Side-chain swaps in a minibinder against a Nostoc pentapeptide repeat protein

The starting design was a helical minibinder of 75 residues that laid two helices against loops of its target, a pentapeptide repeat-containing protein from Nostoc. All structures and outcomes here were predicted by computer, not measured in an assay.

Target: MDAEELLDKYAAGERNFHSENLSEENLKGADLCEIDLYGANSAGVDLSGANLTQAKLNSTNLTKAFLTDTKLSSISASSAIFAWTDLNGADLSWSTLNSANLNHANLEQANLIGVDLSSAKLFMQT

Starting binder: MSEEEKDEAEKMFLIYKAKEQIKFLLDEAAKNKEKAKKNNDFAVALVTILKNLEKYPTAKELKKKIDEAIEKYKQ

The predicted pose of the binder on its target:
Amino acid sequence: MDAEELLDKYAAGERNFHSENLSEENLKGADLCEIDLYGANSAGVDLSGANLTQAKLNSTNLTKAFLTDTKLSSISASSAIFAWTDLNGADLSWSTLNSANLNHANLEQANLIGVDLSSAKLFMQT
Amino acid sequence: MSEEEKDEAEKMFLIYKAKEQIKFLLDEAAKNKEKAKKNNDFAVALVTILKNLEKYPTAKELKKKIDEAIEKYKQ
């Protein structure tokens, strides 16, 4: 599914995009609040400046995604893969990141208020 | 116990303490809006240290970096 198709369906009221392939799509600045991307492949997607407030990103692959200044507050992202993501300035406040993979993610200037990182993967371990 | 084994054990303990501090800071940031930014920024600094563990091969180097972050944010 390309970005144009996604945005058209979202504007028509669709919120369920389970297991869709959005890899490397350009969704910069998009309003996608409450979108449900459970199990989607969003590797390398550009969501910089997008609004994903209250999105469901559980088990979503966001490897190498661009998420700078993205609104990610109150998301559900258990087991999501944020490996190598750019989350600089992202608002992740009050989000669920249980078992999320944040290895090599850039969290500079991120808002992490209300997030529990105790079960998240922050670095490569042997 | 070799010096390498003692150093690795100390490193693992420092990592554990940093993770506990991150949890404390983010819980405190959620409770106290006046300190929220400071506590969040301190937590992010500790997360950044842990994401760059390869830069701190010994426990002494890791502890030095953690202590620098503590000094910066205790004021």

On the binder's first helix, I15 rested against target F123, L26 against L112 and L117, A29 against I113, and A30 against W94. On the second, N40 hydrogen-bonded to the target backbone at A110 and L112 and touched I113, while V44 met L112 and L53 met F123. Binder K51 lay along target H104, A105 and L122, bonding to the A105 backbone. Each mutant was made from the best design so far, the incumbent, and compared with it.

Mutant 1. The swap was T to S at position 48, a second-helix site with no lasting target contact. It was expected to weaken binding greatly, and the binder could not be placed reliably. Serine lacks threonine's methyl group, but the contacts did not explain so large a loss. The starting design remained the incumbent.

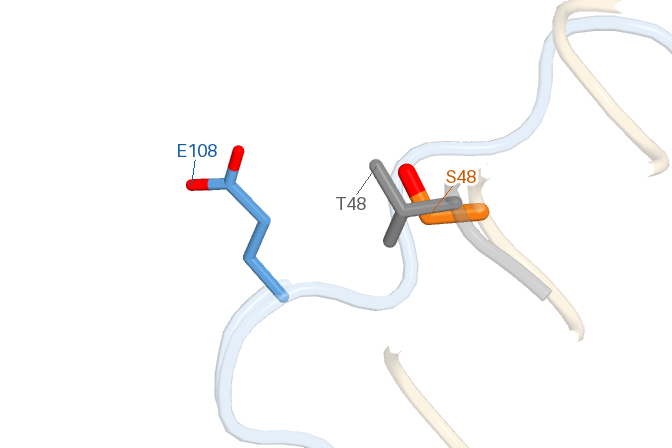
T to S at position 48 near target E108, with the old side chain gray, the new one orange and the target residue blue. In every panel, a dashed line is a polar contact in that particular model; the text goes by what most predictions agree on, which may be fewer bonds.

Mutant 2. K to P at position 33 replaced a second-helix lysine that had no steady partner on the target. The prediction: a far worse binder, with no dependable pose. Proline lacks a backbone amide hydrogen and restricts the chain, so it may have distorted the binder's fold. The swap was dropped.

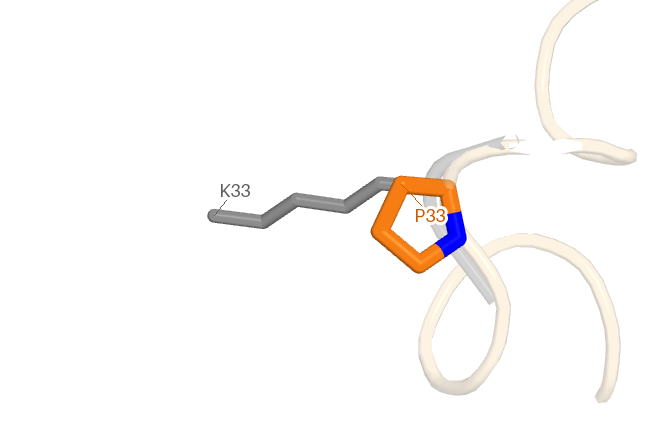
K to P at position 33, with no target residue near enough to draw.

Mutant 3. A to K at position 29 and L to A at position 53 changed residues that touched target I113 and F123, respectively. When the pair was tried, binding dropped, per the model, and it was set aside. The placement was uncertain. A charge beside I113 or reduced nonpolar cover on F123 could have been responsible.

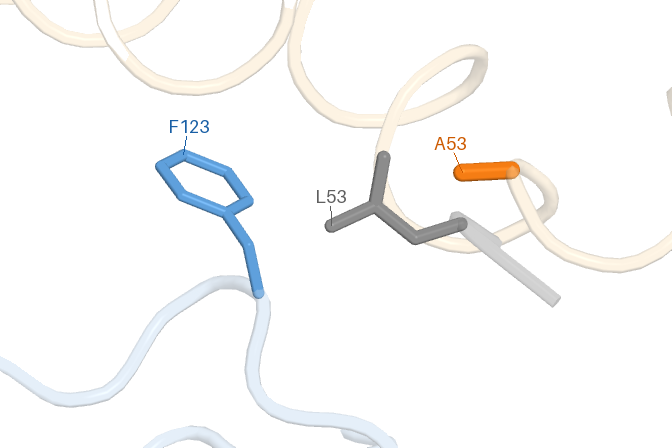
L to A at position 53, beside target F123.

Mutant 4. K to E at position 23 came with V to I at position 44. The lysine had grazed target D116, and the valine had rested on L112. With both applied, contact with the target was predicted to weaken, so the incumbent stood. No clear pose emerged, leaving repulsion from D116 and crowding near L112 as possible causes.

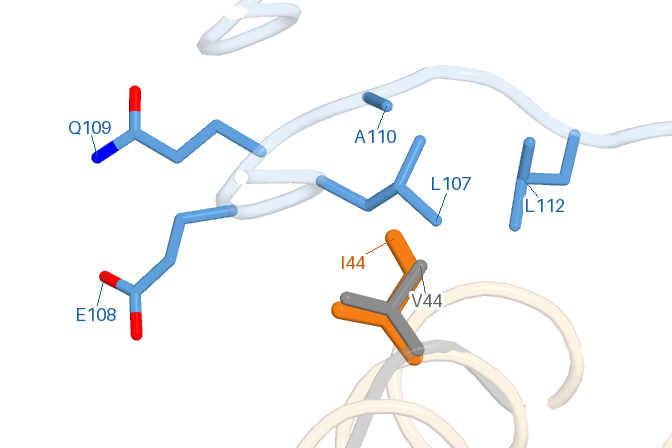
V to I at position 44, overlaid on the earlier design's pose, with target L107, E108, Q109, A110 and L112.

Mutant 5. N to L at position 39 altered a second-helix residue with no regular target contact. The swap strengthened predicted binding, and this mutant became the incumbent. The leucine made no steady contact either, but binder K19 now reached target F123, N40 touched N111, and K51 bonded to the L122 backbone. Leucine favors helices more than asparagine does, so it may have steadied the segment carrying N40.

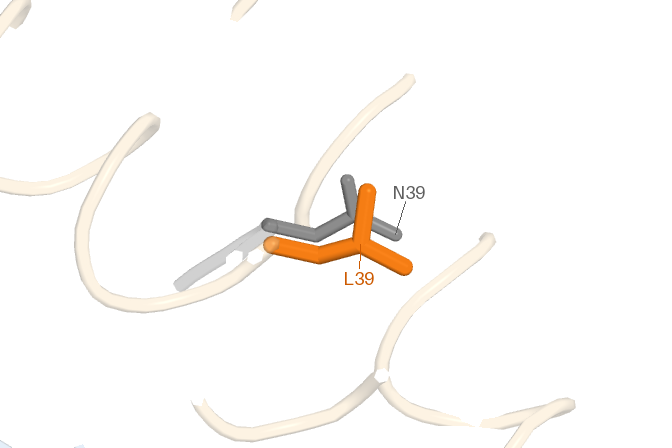
N to L at position 39, with no target residue within drawing range.

Mutant 6. L to F at position 26 was paired with L to K at position 50. In the incumbent, the first leucine lay against target L112 and L117, and the second against F123. With these swaps in place, predicted binding fell sharply, and neither was kept. The binder found no convincing position. A bulky ring, a charge on a nonpolar patch, or both may have spoiled the fit.

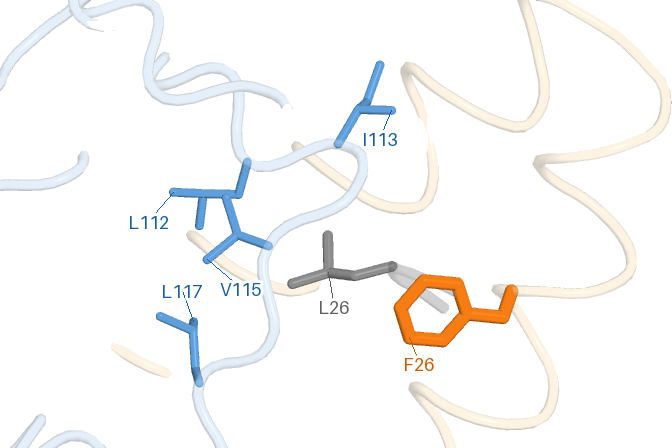
L to F at position 26, overlaid on the earlier design's pose, with target L112, I113, V115 and L117.

Mutant 7. T to S at position 48 was made again, now in a design where the threonine hydrogen-bonded to target E108. The swap was expected to weaken binding severely and was discarded. No trustworthy pose resulted. Serine retains a hydroxyl, so threonine's methyl group may have helped to fix the local geometry in this setting.

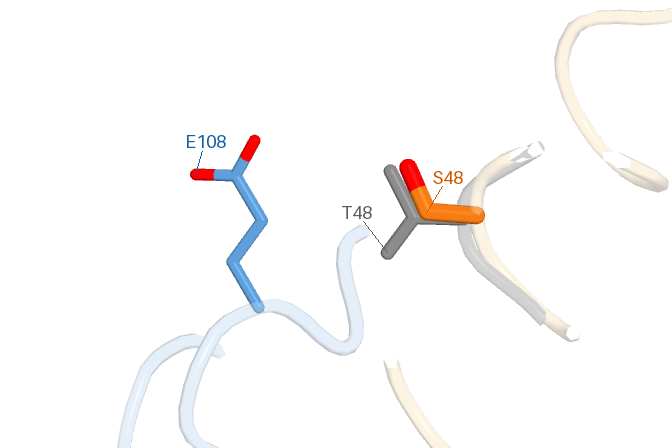
T to S at position 48, shown with target E108.

Mutant 8. A to Q at position 30 lengthened a first-helix side chain that sat against target W94. The computed result: a much worse binder, which left the incumbent in place. Its position on the target was unresolved. Alanine probably allowed a close approach to the tryptophan that the longer, polar glutamine obstructed.

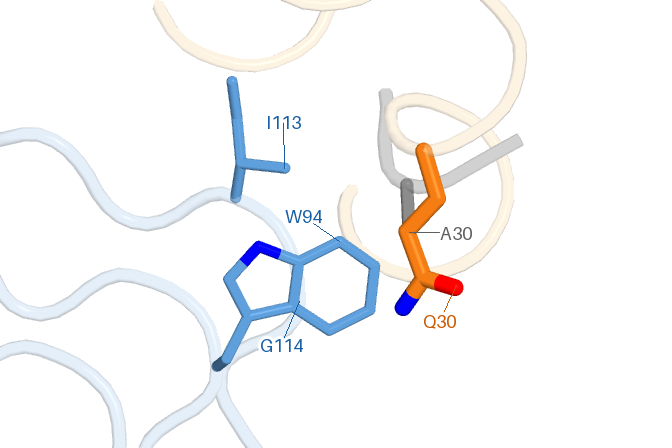
A to Q at position 30, near target W94, I113 and G114.

Mutant 9. M to A at position 12 trimmed a first-helix residue that only brushed target Q125 and T126. Once it was tried, binding held about steady, per the model, and the incumbent was retained. Alanine made no lasting contact, suggesting that the methionine's reach toward the end of the target chain had contributed little.

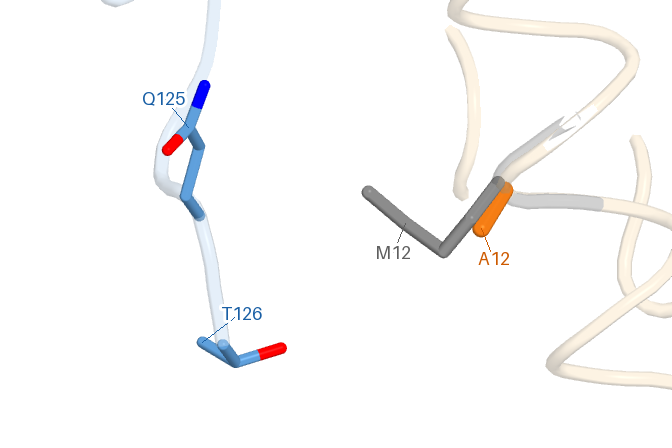
M to A at position 12, with target Q125 and T126.

Mutant 10. I to V at position 15 and L to F at position 50 changed two residues that both leaned on target F123. When they were applied, the modelled interaction weakened greatly, and the pair was rejected. The binder had no reliable placement. Both sites stayed nonpolar, so shape probably mattered around F123, although the two effects could not be separated.

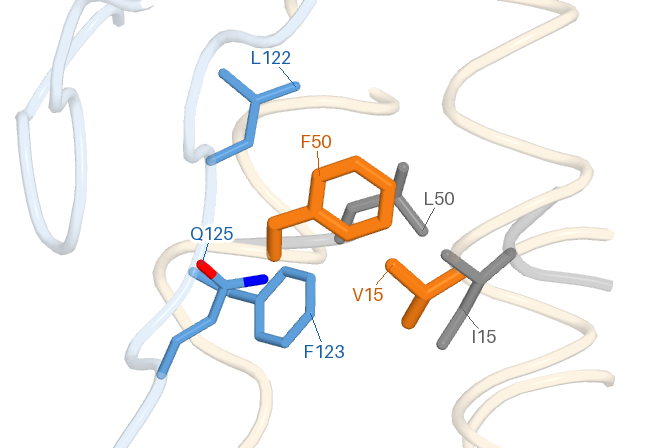
L to F at position 50 and I to V at position 15, with target L122, F123 and Q125.

Mutant 11. E to Q at position 8 accompanied N to I at position 40. The glutamate had no steady target partner, whereas the asparagine bonded to the backbone of target A110, L112 and I113 and touched N111 and I113. The pair greatly weakened predicted binding and was not carried forward. No firm pose was found. Isoleucine's side chain cannot form hydrogen bonds, making position 40 the likelier cause, though it was not tested alone.

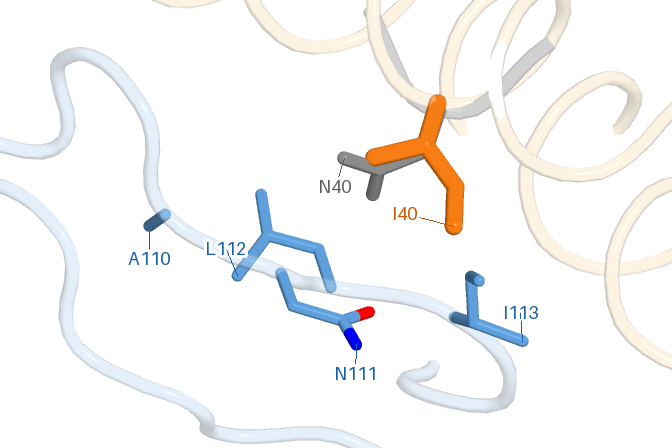
N to I at position 40, overlaid on the earlier design's pose, with target A110, N111, L112 and I113.

Mutant 12. E to L at position 10 removed a first-helix charge that did not consistently touch the target. With leucine in place, computed binding stayed roughly level, and the incumbent was unchanged. The new side chain also found no target partner, which probably explained the tolerance.

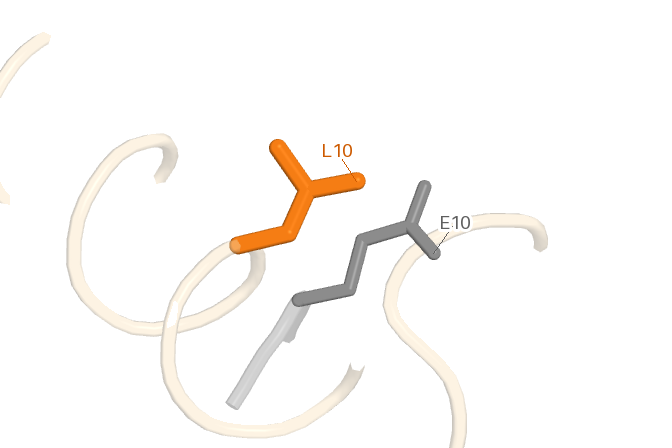
E to L at position 10, with no target residue close enough to show.

Mutant 13. T to S at position 48 was combined with K to V at position 51. The threonine had bonded to target E108. The lysine had bonded to the backbone of L102, A105 and L122 while lying against the last two. The pair was expected to improve binding greatly, and this mutant became the incumbent. S48 had no steady contact, but V51 nestled against target L102 and L122 and formed a main-chain hydrogen bond with the H104 backbone. Binder V44, V47 and L50 gained contacts with target L107, L117 and L122, respectively. Meanwhile K19 left F123, A29 left I113, and K23 lost a salt bridge to D116. Only the valine distinguished this design from mutant 7, so it accounted for the difference between them. Its compact nonpolar side chain probably let the second helix settle closer to the target's leucines. Whether serine helped alongside it remained unknown.

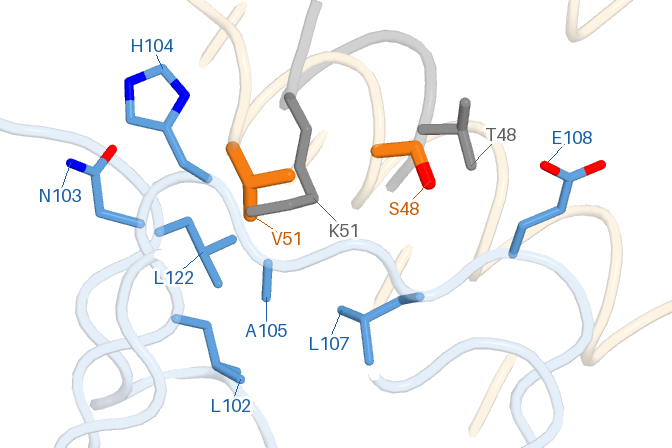
K to V at position 51 and T to S at position 48, among target L102, H104, A105, L107, E108 and L122.

Mutant 14. L to F at position 26 was joined by V to A at position 47. Both old residues touched target L117, and the leucine also met L112. The forecast: a far worse binder, so neither swap was kept. F26 retained both partners, while A47 merely skimmed L107. Binder A29 regained I113 and V51 added a backbone bond to L122, but N52 lost a hydrogen bond to target H104. Lost packing at position 47 or crowding by phenylalanine, also present in mutant 6, could have explained the decline.

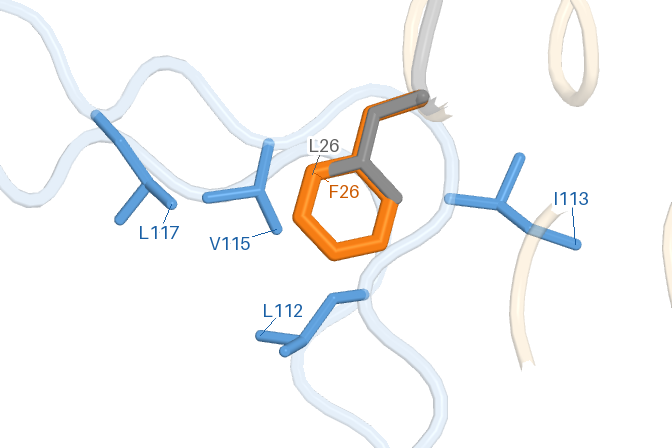
L to F at position 26, with target L112, I113, V115 and L117.

Mutant 15. V to L at position 44 came with E to L at position 54. The valine had contacted target L107 and L112, and the glutamate had both touched and hydrogen-bonded to H104. When these were tried, binding dropped steeply, per the model, and the incumbent stayed. L44 additionally reached Q109 and A110, but L54 hardly met H104. Binder K19 and K23 gained polar links to target S118 and D116, while L26 and V47 lost L117 and N40 lost N111. The longer side chain at 44 may have shifted the helices, or the missing H104 bond may have been costly.

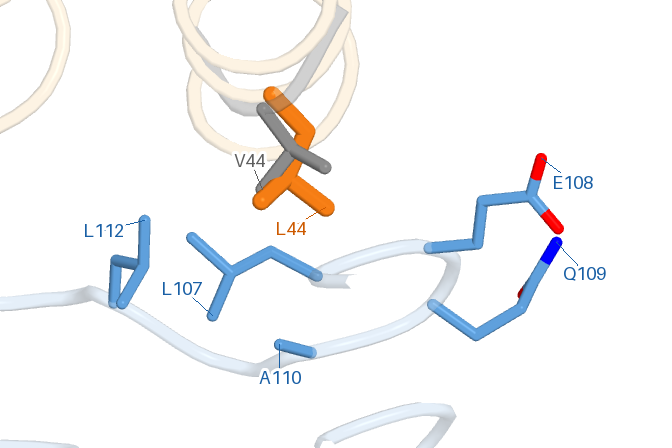
V to L at position 44, with target L107, Q109, A110 and L112.

Mutant 16. L to P at position 26 was paired with V to A at position 51. The leucine had covered target L112 and L117, and the valine L102 and L122. With both applied, contact with the target was predicted to weaken, and the mutant was passed over. P26 instead touched V115 and made a backbone bond with G114. A51 kept the backbone bond to H104 but lost both leucines. Binder K19 and I22 picked up target F123 and L117, V47 moved from L117 to L107, N40 lost N111, and N52 lost H104. Reduced nonpolar packing or a proline-distorted first helix could have outweighed the gains.

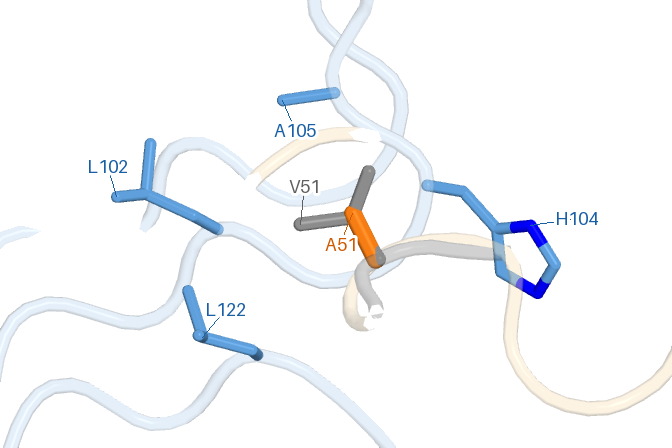
V to A at position 51, with target L102, H104, A105 and L122.

The best design overall was mutant 13, which carried N to L at position 39, T to S at position 48 and K to V at position 51. It was predicted to bind far better than the start, and its interface was modelled with confidence.

Final binder: MSEEEKDEAEKMFLIYKAKEQIKFLLDEAAKNKEKAKKLNDFAVALVSILVNLEKYPTAKELKKKIDEAIEKYKQ

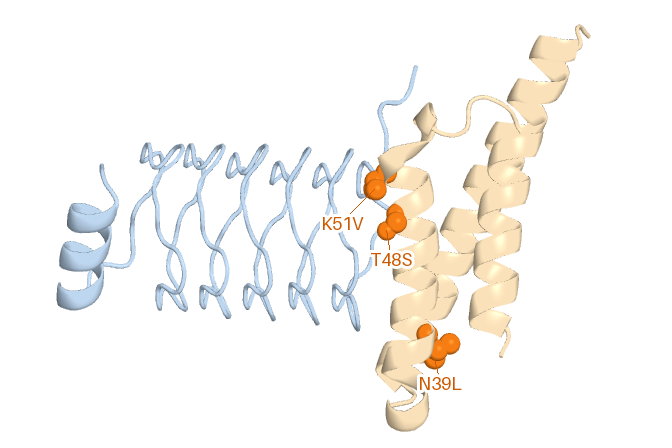
The whole final complex, with the target pale blue, the binder pale orange and the side chains that differ from the start as orange spheres.

Against this target, the predictions favored closely fitted aliphatic side chains. Binder L26, V44, V47, L50 and V51 covered the target's L102, L107, L112, L117 and L122, while I15 and L53 met F123 and a small A30 sat against W94. Polar side chains supplied the anchors, with N40 bonding to the backbone of target A110 and L112, and N52 and E54 to H104. Valine was preferred over lysine at position 51, at least alongside S48, and leucine over asparagine at position 39, despite its lack of direct contact.

The predictions disfavored proline at 33, glutamine at 30, and serine at 48 while lysine remained at 51. Evidence from paired swaps, which was less certain, also argued against enlarging 26, 44 or 50, shrinking 15, 47, 51 or 53, placing charges against the nonpolar patches, and removing the hydrogen-bonding groups at 40 and 54.